The starting design is a 72-residue minibinder that lays its second strand alongside a strand of its target, an acyl-ACP thioesterase from Saprospirales. All structures here, and every verdict on binding, are computed rather than measured.

Target: MPTVNIYTELSEYACHVSIPVQWGNMDAFQHVNNVIYLGWVESARVKYFDEYLCKNNLNNLEVGPILAWQDCKYLFPVTYPDTAEVGFRVSEVKSDRILCEARIFSKKHNRLVAIANNVIMPYSIKSQSKTNIPLEWIDAIEELQG

Starting design: GEEEAEEAIKRAREALDAGKRFIKVEKKEGDRTFYLTFVYGKDPDLFSEEDREEAKEEMFEFMVKKIKEAFA

Folding the sequences together gives this model.
Amino acid sequence: MPTVNIYTELSEYACHVSIPVQWGNMDAFQHVNNVIYLGWVESARVKYFDEYLCKNNLNNLEVGPILAWQDCKYLFPVTYPDTAEVGFRVSEVKSDRILCEARIFSKKHNRLVAIANNVIMPYSIKSQSKTNIPLEWIDAIEELQG
Amino acid sequence: GEEEAEEAIKRAREALDAGKRFIKVEKKEGDRTFYLTFVYGKDPDLFSEEDREEAKEEMFEFMVKKIKEAFA
């Protein structure tokens, strides 16, 4: 991939996290293990849902966001030292699920290193089942990204 | 191309039917090999069996789309 202006790219994403790459994130081939990228996406996802949708109350919810599945396309290997710049946004709200997109950039290389998609389903803790998307989530997404 | 995409889709279906939660597809672009990874969420078992099967099929349809795009 060509180099990019990370700040311009991240302006398209409502939520950002900046994560220092650690030496221990690398595997025997001296590149960050692919599983670590999923953890970086998780950090951004948690920030999005906790801070914006759940008003910093993620651990006391009647309805919680459950990751049903995700994908990740790995485009460029990351090495220590570096910083992973992650943008996270909702790409589509469906009747019973929320589609989300993340992009990860290497600050050191000014490159897109991964693209991830997450599918989130609302889960009622009380009924232990999938439920409707809370209207307050929909309102918060629209306020943040609308 | 199309033959590579169909083979990757076949292997992805086999892995999904075998109950694998982590499905990796490799794609070469020039001298480099890139990976697409499809992963069930951490807590798919919190849903009913019917919801899990629906989600698996929906994920598979999404996998087909992404694999075809990657090998286009």

Binder Tyr35, Thr37, Val39 and Gly41 make backbone hydrogen bonds with target Tyr74, Cys72, Gln70 and Ala68, respectively. Beyond this pairing, binder Leu46 and Phe47 rest on target Ile66 and Tyr123. The binder's third helix sets Glu58 and Met59 against target Trp69 and Phe62 against target Asp71 and Asn117, and forms salt bridges with target Arg97 and Lys130. Each mutant is made from, and compared with, the best design so far, called the incumbent.

Thr37→Val leaves predicted affinity about the same. Valine has threonine's branched shape, and it keeps both the backbone bond to target Cys72 and the contact with target Tyr74. The starting design remains the incumbent.

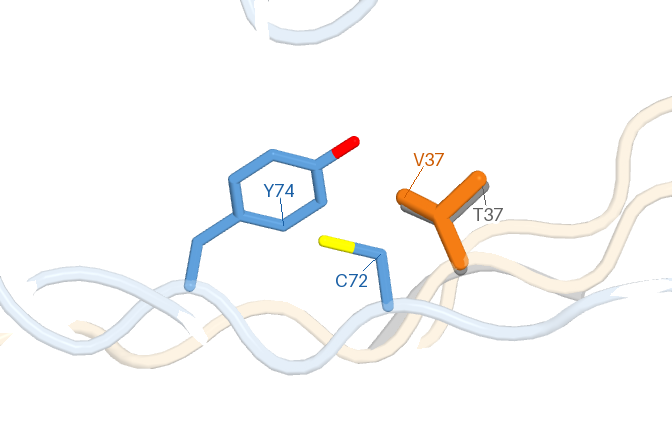
Thr37→Val beside target Cys72 and Tyr74, with the old side chain in gray, the new one in orange and target residues in blue. These views use one predicted model apiece and draw its polar contacts as dashes; the text follows the consensus of the predictions, so the two can differ.

With Leu46→Asn, computed binding holds level, and the mutation is not kept. This second-helix position loses target Ile66 but retains its backbone hydrogen bond and packing with target Tyr123. Elsewhere, binder Phe47 leaves that tyrosine and binder Thr37 gains a hydrogen bond to target Tyr74, so the changes may offset one another.

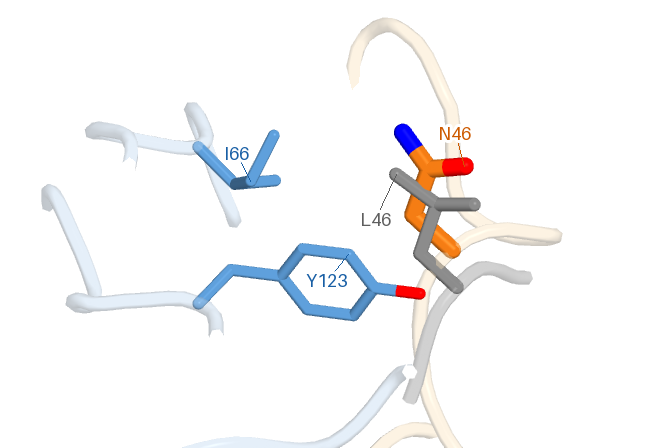
Leu46→Asn with target Ile66 and Tyr123.

Predicted affinity falls with Tyr35→Trp/Phe38→Asn. In the incumbent's pairing strand, Tyr35 bonds to the backbone of target Tyr74 and Phe38 lies against target Asp71. The mutant cannot be placed reliably on the target, so its contacts are unknown, and neither mutation can be blamed alone.

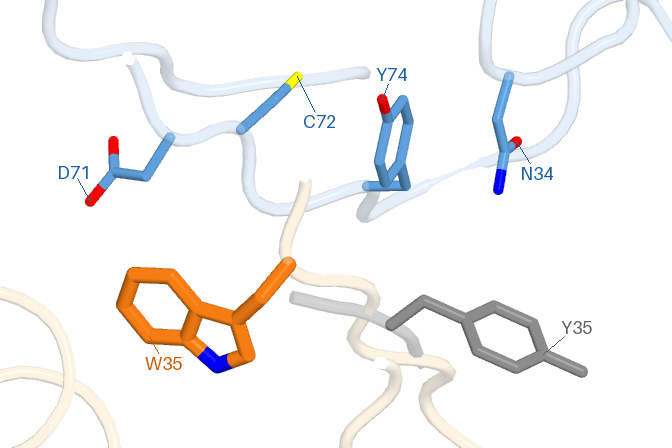
Tyr35→Trp, overlaid on the incumbent's pose, with target Asn34, Asp71, Cys72 and Tyr74.

For Phe38→Asn/Asp51→Tyr, computed binding goes down. The mutations remove the ring beside target Asp71 and the third-helix charge that pairs with target Lys130, and no dependable pose emerges. Sharing Phe38→Asn with the previous mutant casts suspicion on that mutation, perhaps because asparagine supports a strand poorly, but neither mutant isolates it.

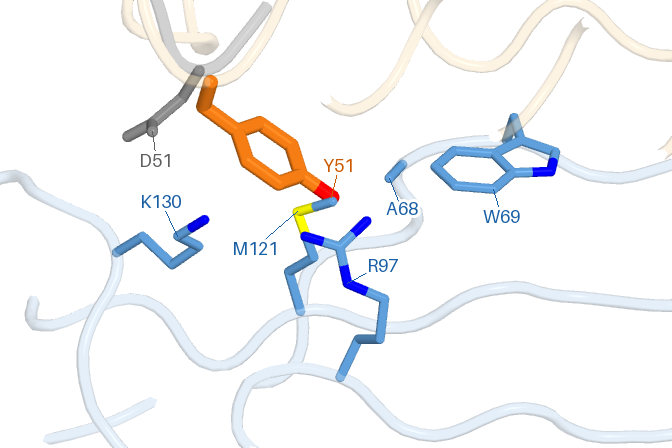
Asp51→Tyr, overlaid on the incumbent's pose, with target Trp69, Arg97, Met121 and Lys130.

Phe62→Ser makes predicted affinity rise sharply, and this mutant becomes the incumbent. Where phenylalanine lay against target Asp71 and Asn117, serine touches target Trp69. Binder Ser48 and Asp51 gain hydrogen bonds to target Tyr123 as binder Leu46 stops packing there, and binder Thr37 gains one to target Tyr74. A bulky nonpolar ring probably suits this polar patch badly, and removing it may let the third helix settle.

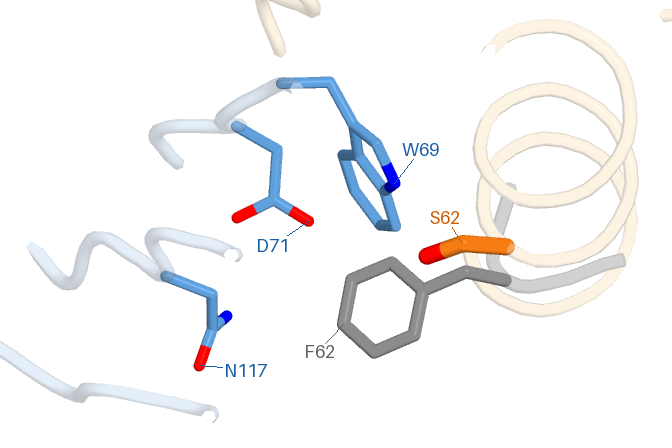
Phe62→Ser with target Trp69, Asp71 and Asn117.

Glu58→Gln sends computed binding down and is dropped. The glutamate forms a salt bridge with target Arg97 and a hydrogen bond with target Trp69, packing against both, whereas glutamine only grazes them. Binder Glu54 also loses its bridge to that arginine, and binder Ser48 and Asp51 lose their bonds to target Tyr123. Since the two side chains are similar in size, the missing charge is the likely cause.

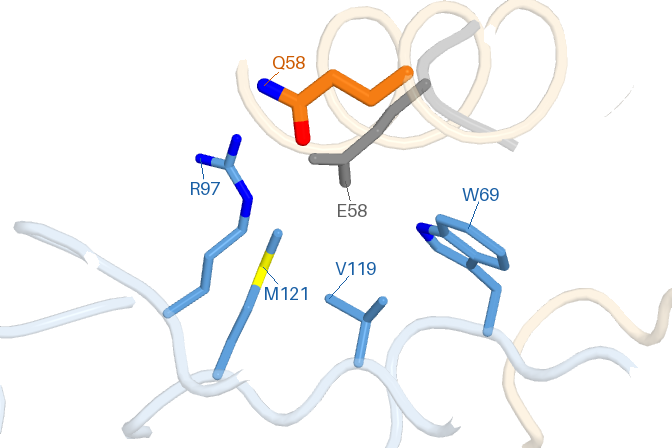
Glu58→Gln with target Trp69, Arg97, Val119 and Met121.

With Ser62→Asn, predicted affinity rises, and the mutation is carried forward. Asparagine keeps the contact with target Trp69 and adds a hydrogen bond to target Asp71, plausibly because its amide reaches farther than serine's hydroxyl. Binder Leu46 and Phe47 regain packing against target Tyr123 and Met121, respectively. Meanwhile binder Phe34 leaves target Lys73, and binder Ser48 and Asp51 give up their bonds to target Tyr123.

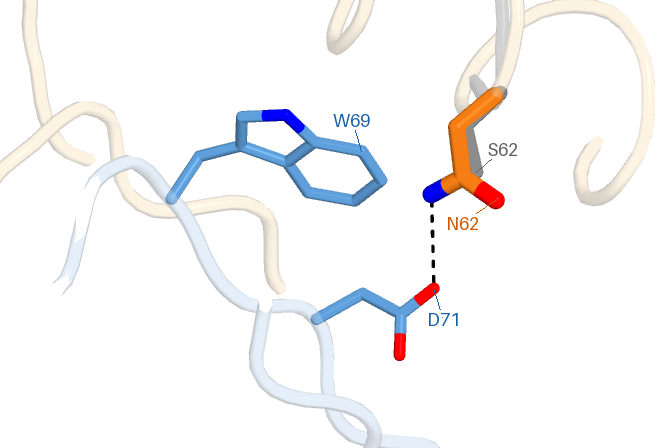
Ser62→Asn with target Trp69 and Asp71.

Computed binding goes up with Tyr40→Leu, which joins the incumbent. At this position on the pairing strand, both side chains merely brush target Ala68 and Trp69, so the contacts do not explain the gain.

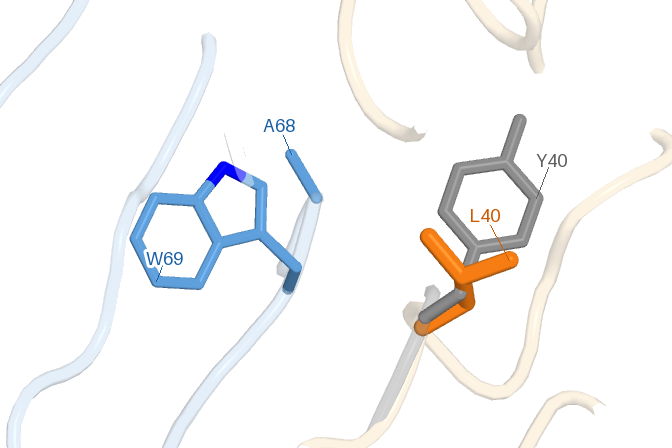
Tyr40→Leu with target Ala68 and Trp69.

Lys24→Glu makes little difference to predicted affinity, and lysine stays. From the binder's first strand, either residue hydrogen-bonds to target Asn34. A neutral amide can both donate and accept, which may be why the charge reversal is tolerated.

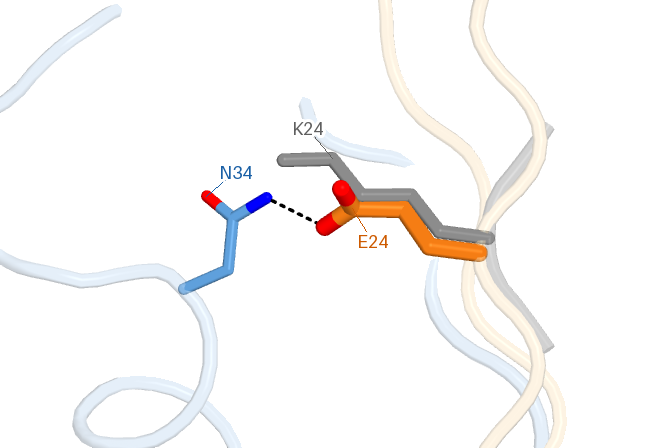
Lys24→Glu with target Asn34.

After Leu46→Ile, computed binding is essentially unchanged, and the incumbent stands. Isoleucine covers target Ile66 and Tyr123 as leucine does. The backbone hydrogen bond to that tyrosine disappears, as does the packing of binder Asp51 against target Lys130, at no evident cost.

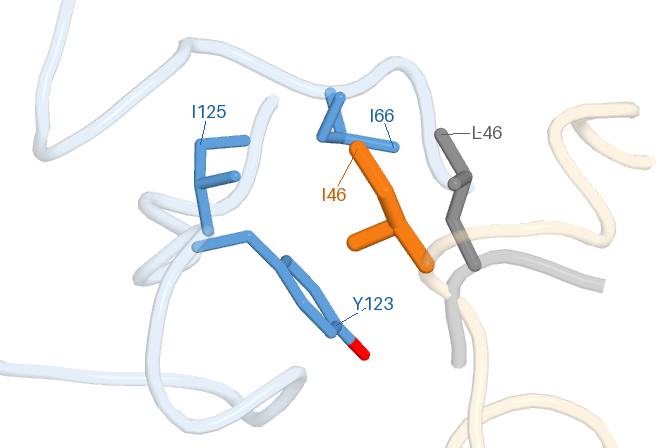
Leu46→Ile with target Ile66, Tyr123 and Ile125.

Thr37→Lys/Lys66→Gln makes predicted affinity fall. Binder position 37 keeps its backbone bond to target Cys72 but loses its hydrogen bond and packing with target Tyr74. On the third helix, glutamine cannot sustain the salt bridge from Lys66 to target Asp71, and binder Lys24 also lets go of target Asn34. Either mutation could account for the decline, and neither is kept.

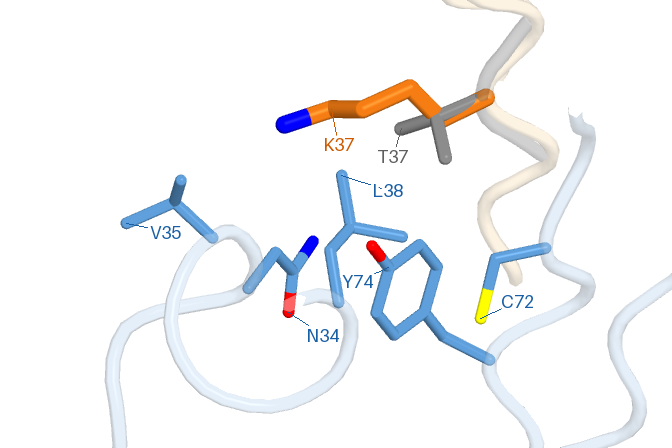
Thr37→Lys with target Asn34, Val35, Leu38, Cys72 and Tyr74.

Computed binding stays about level with Arg32→Thr, which is not adopted. The arginine, on the second strand, hydrogen-bonds to the backbone of target Leu75, while threonine finds no lasting partner on the target. That bond appears dispensable.

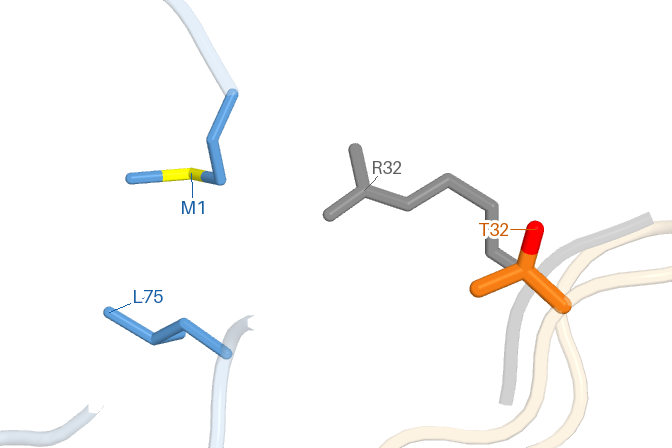
Arg32→Thr with target Met1 and Leu75.

Lys66→Arg preserves predicted affinity without displacing the incumbent. Both side chains form a salt bridge with target Asp71, suggesting that either positive group serves.

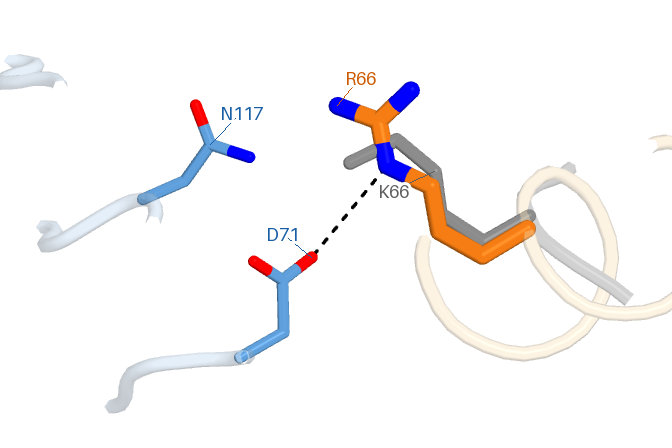
Lys66→Arg with target Asp71 and Asn117.

Under Lys24→Arg/Leu36→Trp, computed binding hardly moves, and the pair is set aside. Arginine trades the hydrogen bond to target Asn34 for a glancing contact. On the pairing strand, tryptophan leans on target Lys73 just as leucine does, its larger ring finding no new partner.

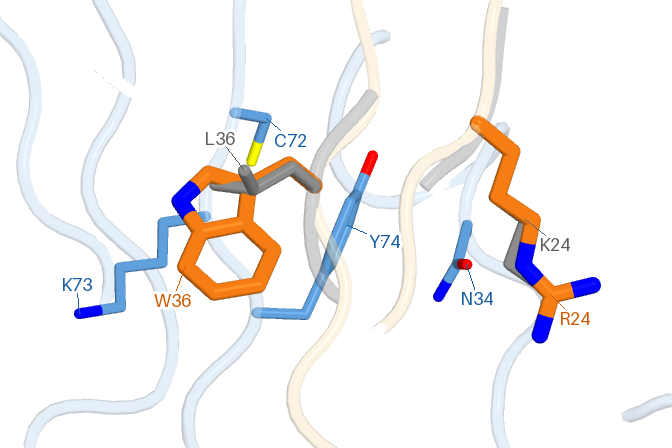
Lys24→Arg/Leu36→Trp with target Asn34, Cys72, Lys73 and Tyr74.

With Glu58→Phe/Met59→Glu, predicted affinity falls steeply. In the incumbent, both helix residues press against target Trp69, and Glu58 pairs with target Arg97. The mutant's placement is too uncertain to read contacts from. Removing the acid beside the arginine while putting a charge against the tryptophan ring could plausibly do the damage, but the two effects cannot be separated.

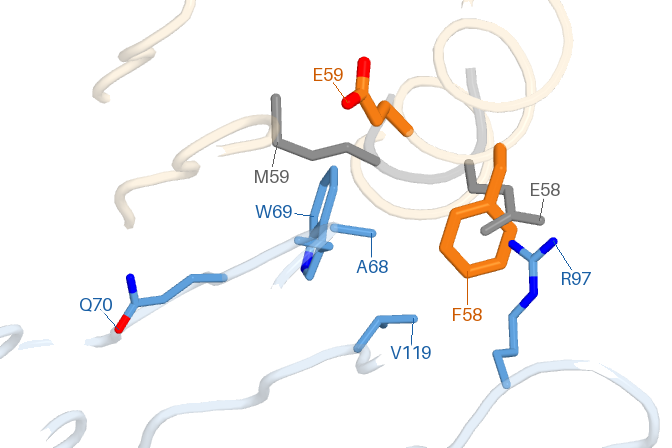
Glu58→Phe/Met59→Glu with target Ala68, Trp69, Gln70, Arg97 and Val119.

Pro44→Val/Ala70→Phe takes computed binding up, and both mutations enter the incumbent. Neither original residue contacts the target consistently. Now Val44, in the binder's second helix, meets target Ala68, and Phe70, near the end of the third, lies against target Lys73. Binder Asp43 also replaces Leu46 against target Ile66. Added nonpolar contact at both ends of the paired strand may explain the gain, though neither mutation can take the credit alone.

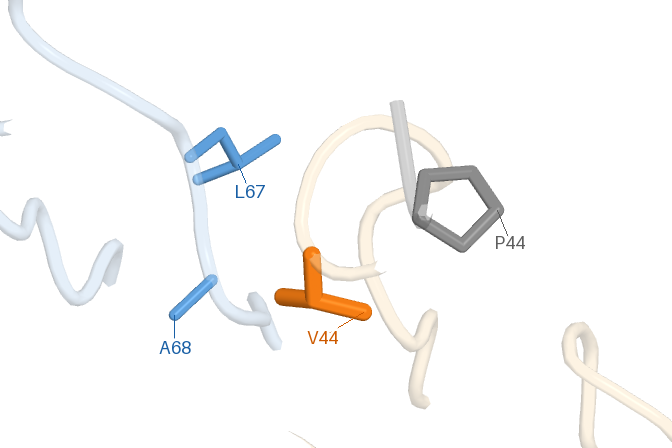
Pro44→Val with target Leu67 and Ala68.

Predicted affinity is about the same with Leu46→Phe, so leucine is retained. Both side chains rest on target Tyr123, and the aromatic ring brings no apparent advantage.

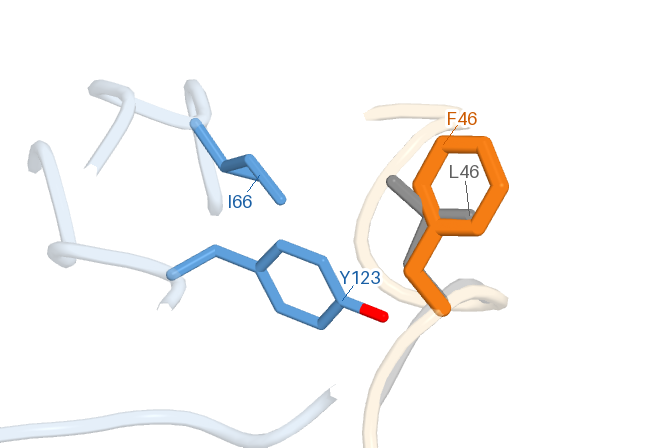
Leu46→Phe with target Ile66 and Tyr123.

The best design overall carries Tyr40→Leu/Pro44→Val/Phe62→Asn/Ala70→Phe. Its computed binding is far above that of the start, and its interface is predicted with confidence.

Final design: GEEEAEEAIKRAREALDAGKRFIKVEKKEGDRTFYLTFVLGKDVDLFSEEDREEAKEEMFENMVKKIKEFFA

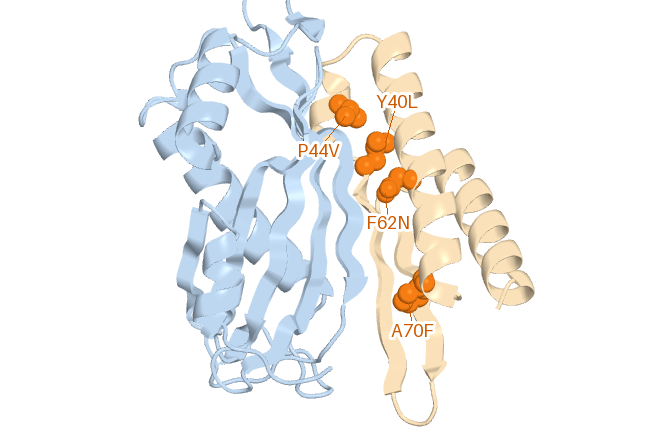
The final complex, with the target in pale blue, the binder in pale orange and side chains that differ from the start as orange spheres.

For this target, the predictions favor a binder strand paired along target Ala68 to Tyr74, together with a helix that covers target Trp69 and complements the nearby charges. The clearest preferences on that helix are glutamate at 58, facing target Arg97, and a compact polar residue at 62, where asparagine, bonded to target Asp71, is the best of those tried. The favored design also keeps binder Met59 on the tryptophan, Asp51 by target Lys130 and a positive residue at 66 by target Asp71, although the evidence for needing these comes only from paired mutations.

On the binder's strand, the predictions favor leucine at 40, accept threonine or valine at 37, and tentatively support keeping Phe38. Binder Val44 and Phe70 help as a pair, while Phe47, never varied, nestles among target Ile66, Met121, Tyr123 and Lys130. Binder positions 24, 32, 36 and 46 tolerate the substitutions tried without predicted gain. The choices to avoid are phenylalanine at 62, loss of the negative charge at 58 and, less certainly, asparagine at 38, lysine at 37 or glutamate at 59.